Client: The target is a bacterial DUF4143 domain-containing protein, with this sequence: MISKANRYDIKGRKYVGANLKYYFSDIGLRNARLNFRQQEPTHIMENIVYNELLVRGYNVDVGIVDVFAKNGEGKRVHKQLEVDFVVNQGSQRYYIQVAYDMISEEKQTQELNSFRNIPDSFKKIVIVNGTKKPWRNEEGFVIMGMKYFLLNADSLEF

The starting minibinder is: VREREREREEFERAAFRIASLLVLLRFENGDSPELRKLIKEYDKLRKSGDEDALEKIAKKIIKIF

Consultant: Every structure and every change in binding discussed here is predicted, not measured.

Client: How would you tag the variant taking binder Phe16 to Glu: better, worse or a tie?

Consultant: A predicted tie, so the starting design remains the incumbent. Phe16, on the first helix, rests against target Ser25, Asn51 and Val55. Glu loses Ser25 and sits near the like-charged Asp26, but keeps the other contacts and hydrogen-bonds to Asn51. The gain and the costs may cancel.

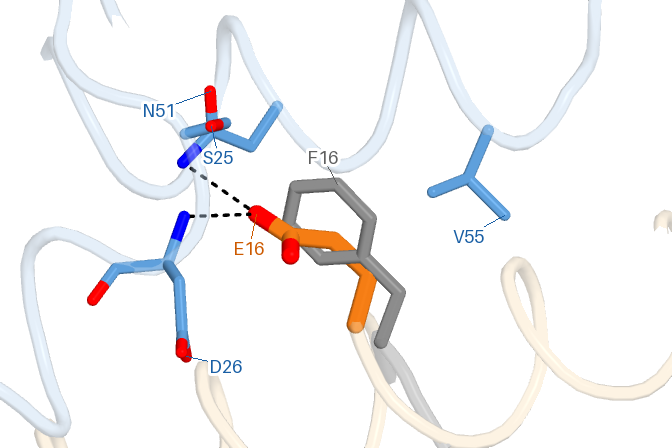
Binder Phe16 to Glu beside target Ser25, Asp26, Asn51 and Val55, with the old side chain gray, the new one orange and the target's residues blue. Dashes in these pictures mark polar contacts in a single prediction; the text goes by what most predictions agree on, which may be fewer bonds.

Client: Could Phe16 to Tyr with Arg17 to Tyr boost affinity?

Consultant: No, predicted binding falls, and the pair is dropped. No reliable pose emerges. Binder Arg17 forms a salt bridge with target Glu52 that tyrosine cannot replace, a plausible cause, though the two substitutions are not separated.

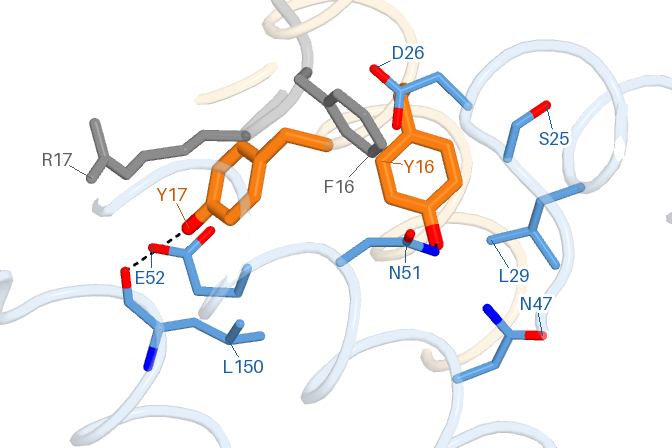
Phe16 to Tyr and Arg17 to Tyr, near target Ser25, Asn51 and Glu52.

Client: Hypothetically, would Phe27 to Met make the binder worse or better?

Consultant: Neither, by prediction, and the incumbent stays. Met fills the same largely hydrophobic patch of target Pro41, Ile44, Met45 and Tyr100, suggesting that an aromatic ring is unnecessary here.

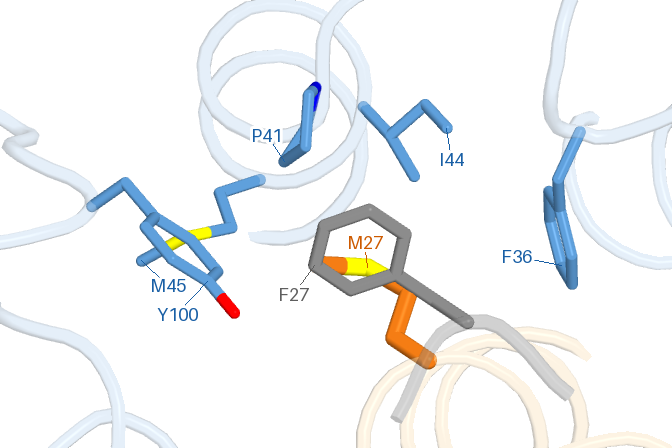
Phe27 to Met, with target Pro41, Ile44, Met45 and Tyr100.

Client: Relative to the incumbent, does Ser20 to Leu with Ile39 to Lys bind more tightly or more loosely?

Consultant: More loosely, in the prediction, so neither is kept. Binder Ser20 only grazes target Ile48 and Leu150, and Ile39, on the second helix, has no lasting contact. The variant cannot be placed with confidence, and the old contacts do not explain the loss.

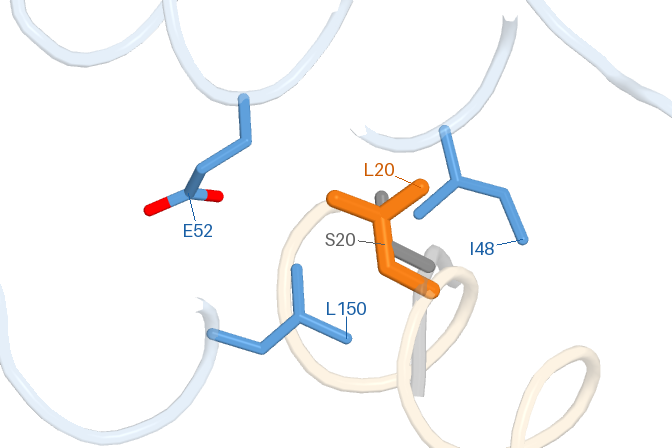
Ser20 to Leu, near target Ile48, Glu52 and Leu150.

Client: Would you classify Phe16 to Tyr, Leu24 to Phe and Ala58 to Tyr together as affinity-enhancing, affinity-reducing or neutral?

Consultant: Predicted to be affinity-enhancing, and this becomes the incumbent. Binder Leu24 lies against target Ile48, Met146 and Leu150. The larger Phe keeps Met146 and Leu150 and reaches Met45 and Lys147, perhaps filling that hydrophobic surface more fully. Tyr16 now meets target Met1, Ser25 and Asp26, while Tyr58, on the third helix, just brushes Leu150. The credit belongs to the set.

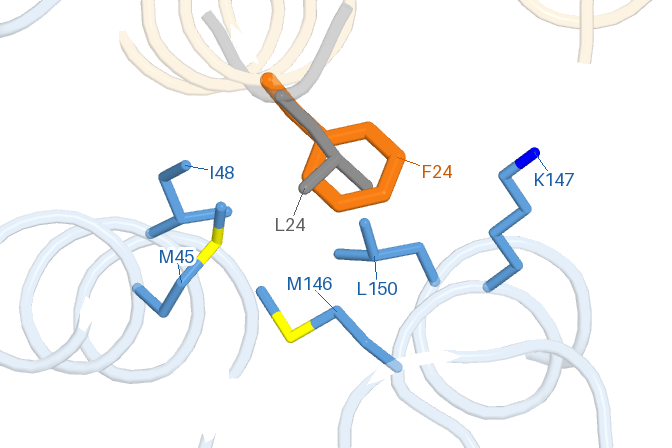
Leu24 to Phe, among target Met45, Ile48, Met146, Lys147 and Leu150.

Client: Is Phe27 to Glu better, worse or a tie?

Consultant: A computed tie, and it is not adopted. Glu keeps target Met45 and touches Ile44, but gives up Pro41 and Tyr100. Tolerance of a charge suggests that this position need not be fully buried.

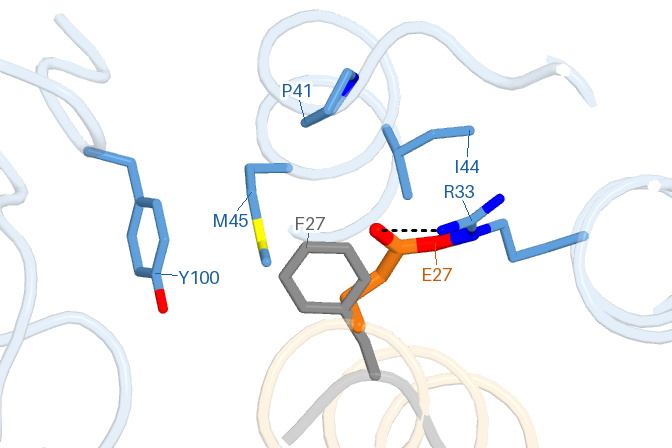
Phe27 to Glu, with target Pro41, Ile44, Met45 and Tyr100.

Client: Could Ser20 to Leu with Val23 to Lys strengthen binding?

Consultant: Yes, the prediction improves, and both carry forward. Binder position 20 trades contact with target Ile48 and a hydrogen bond to Asn51 for packing against Asn51 and Glu52. Position 23 keeps target Ile27 and exchanges Gly28 for Phe36 and Ile48, which lysine's long carbon chain may suit. Leu20 appeared in a losing pair earlier, so its effect may depend on the surrounding sequence, or the partner substitutions may decide both results.

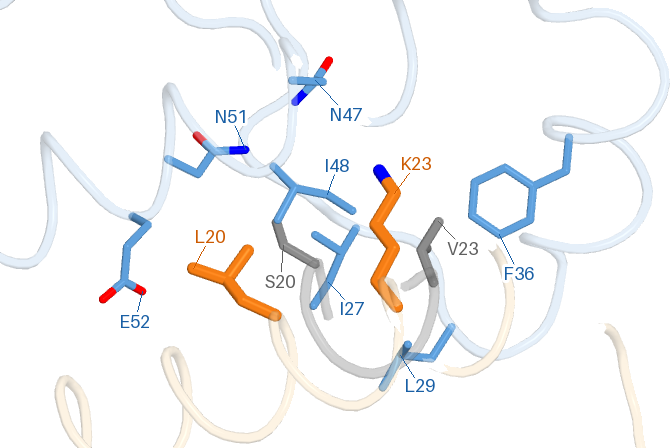
Val23 to Lys and Ser20 to Leu, with target Ile27, Phe36, Ile48, Asn51 and Glu52.

Client: Would Arg2 to Thr leave the binder worse or better?

Consultant: Better, as modelled, and it is kept. Neither residue, in the binder's opening loop, makes a steady contact with the target. Binder Ile39 gains a contact with target Leu29, but the link to so distant a substitution is unexplained.

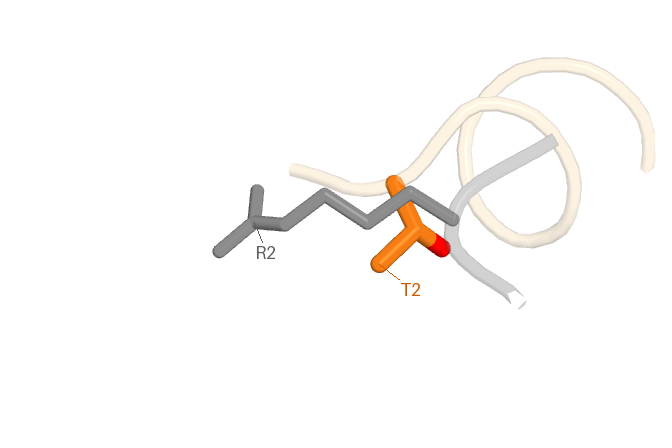
Arg2 to Thr, with no target residue close enough to be drawn.

Client: Is the variant with Arg13 to Ala and Leu22 to Gln tighter or looser than the incumbent?

Consultant: Predicted to be far looser, and it is discarded. Binder Arg13 leans on target Val55, and Leu22 on target Leu29. Shortening one and making the other polar could weaken both hydrophobic contacts, but with no trustworthy pose, the blame cannot be divided.

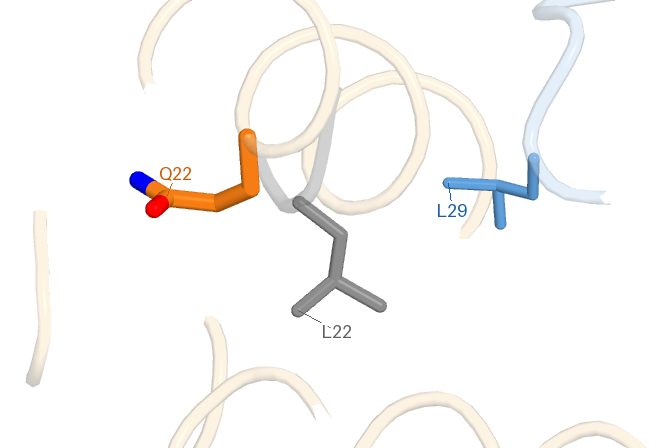
Leu22 to Gln beside target Leu29, with the variant laid onto the earlier design's pose.

Client: Do Glu28 to His and Tyr58 to Phe together enhance affinity, reduce it or leave it level?

Consultant: They reduce predicted affinity, so the incumbent stands. Binder Glu28 loses its salt bridge to target Lys147, and His only skims Asn129 and Gly130. Phe58 sits more firmly against target Leu151, but binder Phe65 loses that residue and binder Phe24 loses Ile48. The missing charge pair is a reasonable suspect, though it is not isolated.

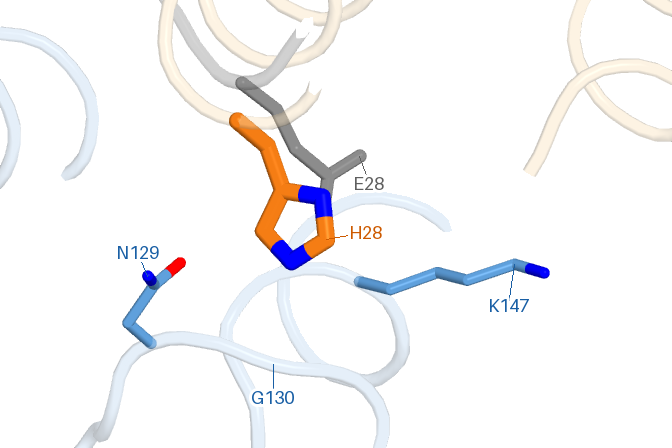
Glu28 to His, near target Asn129, Gly130 and Lys147.

Client: Which tag fits Arg17 to Val: better, worse or tie?

Consultant: Worse, by a large predicted margin, and Arg stays. It pairs with target Glu52 and lies against Val55 and Ala153. Val has neither the charge nor the reach, and touches only Asn51 in a different pose. That suggests Arg17 helps fix the binder's position.

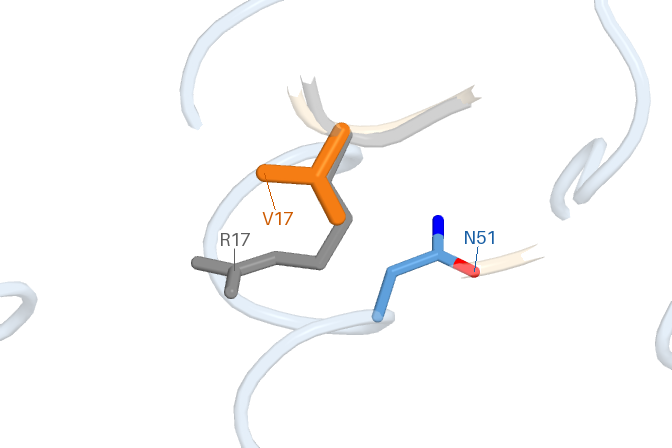
Arg17 to Val beside target Asn51, with the old binder laid onto the new pose.

Client: Could Phe27 to Lys boost affinity?

Consultant: Yes, it is expected to, giving a new incumbent. Lys keeps target Pro41 and Ile44, gives up Phe36, Met45 and Tyr100, and hydrogen-bonds to the backbone of Gln39. The pose shifts, and binder Lys23 also bonds to Gln39. Since Met and Glu only tied, the advantage may come from a long chain ending in a hydrogen-bond donor.

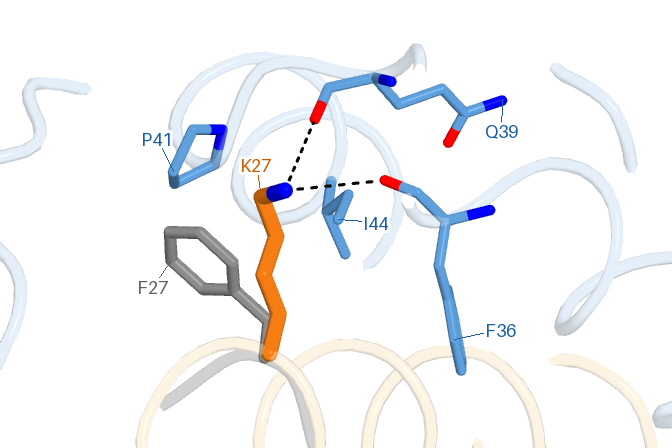
Phe27 to Lys, with target Phe36, Gln39, Pro41 and Ile44, and the old binder laid onto the new pose.

Client: Suppose Glu9 goes to Tyr, Leu22 to Phe and Lys27 to Gln. Is that worse or better?

Consultant: Much worse in the prediction, and none is kept. In the incumbent, Glu9 only grazes target Met1, Leu22 no longer has a steady contact, and Lys27 bonds to target Gln39. The shorter Gln might miss that bond, but the variant has no dependable pose to show which substitution matters.

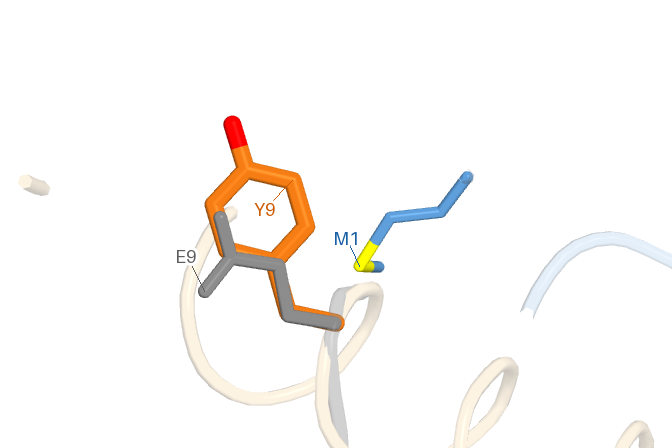
Glu9 to Tyr near target Met1, with the variant laid onto the earlier design's pose.

Client: Against the incumbent, is Arg17 to Ser tighter or looser?

Consultant: Far looser, as computed, so Arg stays. Ser loses the salt bridge to target Glu52 and the contact with Val55, and scarcely reaches Asn51. Binder Tyr58 also loses its hydrogen bond to Glu52. With both Val and Ser faring badly, this site appears to need length and positive charge.

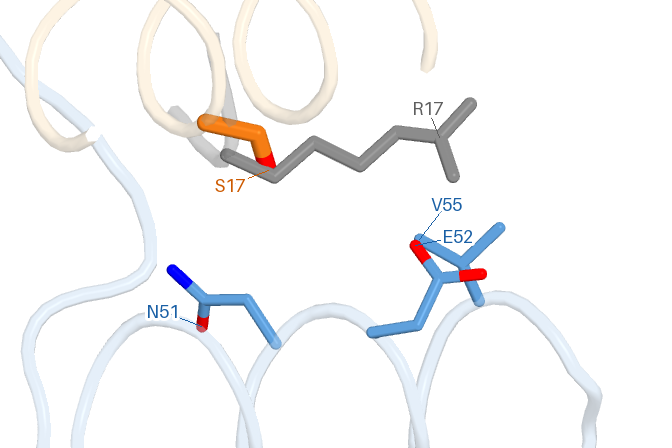
Arg17 to Ser, with target Asn51, Glu52 and Val55.

Client: How do you classify Tyr16 to Val with Lys63 to Leu: enhancing, reducing or neutral?

Consultant: Enhancing, by prediction, and both join the incumbent. Binder Tyr16 spreads over target Phe24 through Ile27 and Asn51, with a hydrogen bond to the Phe24 backbone. Val keeps only Ser25 and Ile27. On the third helix, Leu63 retains the backbone hydrogen bond to target Lys147 and adds a hydrophobic contact with Leu151. Binder Arg13 also reaches target Met1. The new packing may outweigh what is lost, though neither substitution is tested alone.

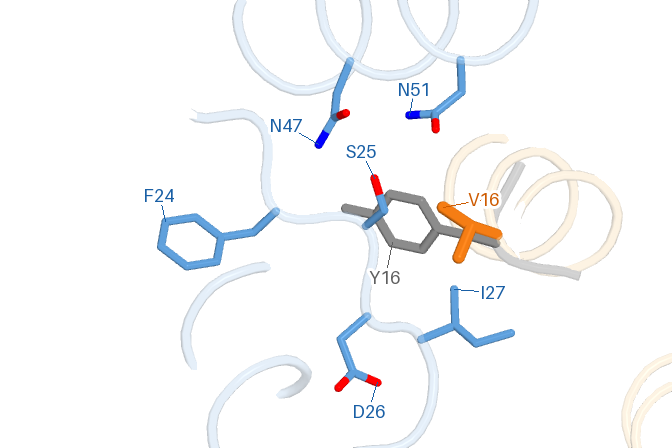
Tyr16 to Val, with target Phe24, Ser25, Asp26, Ile27 and Asn51.

Client: What tag goes on Ala15 to Gly, Tyr58 to Trp and Ile62 to His together?

Consultant: Far worse, in the model, and they are dropped. No convincing pose is found. Binder Ala15 hardly touches the target, but Gly can destabilize a helix. Trp removes the hydroxyl of Tyr58, which hydrogen-bonds to target Glu52, and His puts a polar ring where Ile62 meets target Leu150 and Leu151. Any of these could contribute.

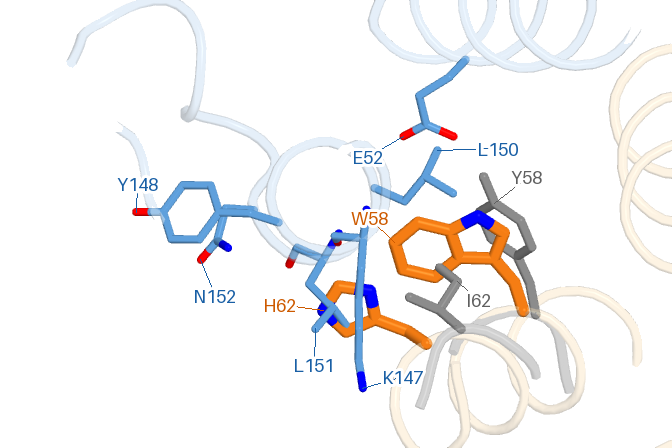
Ile62 to His and Tyr58 to Trp near target Glu52, Leu150 and Leu151, with the variant laid onto the earlier design's pose.

Client: Could Ile39 to Met with Phe65 to Leu improve affinity?

Consultant: No, predicted binding stays about level, and the incumbent holds. Met39 adds only a glancing contact with target Arg33. At the binder's tail, Leu65 loses target Met146 but keeps its packing and backbone hydrogen bond with Lys147, which may be why little changes.

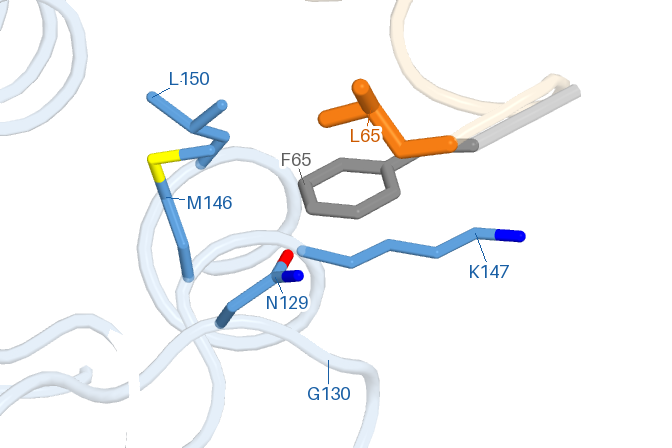
Phe65 to Leu, near target Met146, Lys147 and Leu150.

Client: Which design is best overall?

Consultant: The one carrying Thr2, Val16, Leu20, Lys23, Phe24, Lys27, Tyr58 and Leu63. It is predicted to bind far better than the start, with a confidently modelled interface. Its sequence is: VTEREREREEFERAAVRIALLLKFLRKENGDSPELRKLIKEYDKLRKSGDEDALEKIYKKIILIF

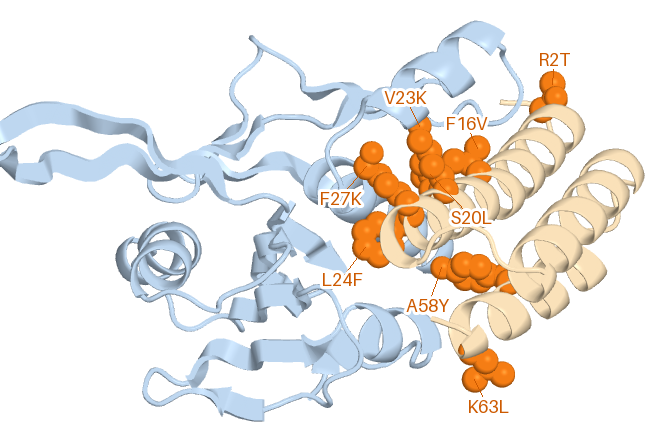
The final complex, with the target pale blue, the binder pale orange and the side chains that differ from the start as orange spheres.

Client: What does this target want from a binder?

Consultant: The predictions most clearly favor Arg at binder position 17, paired with target Glu52, which also accepts a hydrogen bond from Tyr58. They favor hydrophobic side chains alongside: Leu20 against target Asn47 and Ile48, Phe24 among Pro41, Ile44, Met45, Ile48 and Met146, and Leu21, Ile62 and Leu63 on the Leu150 and Leu151 patch. The binder's backbone at 63 and 65 holds target Lys147. Much of the support for these residues comes from combined substitutions.

Position 27 tolerates varied chemistry but does best with Lys, although its bond to target Gln39 is absent from the final model. Position 16 needs no ring. Glu28 appears worth keeping, and finally hydrogen-bonds to target Tyr100 and Asn129.

Above all, the predictions argue against short, uncharged residues at 17. More tentatively, they disfavor trimming Arg13, putting polar residues at 22 or 62, and placing glycine in the first helix.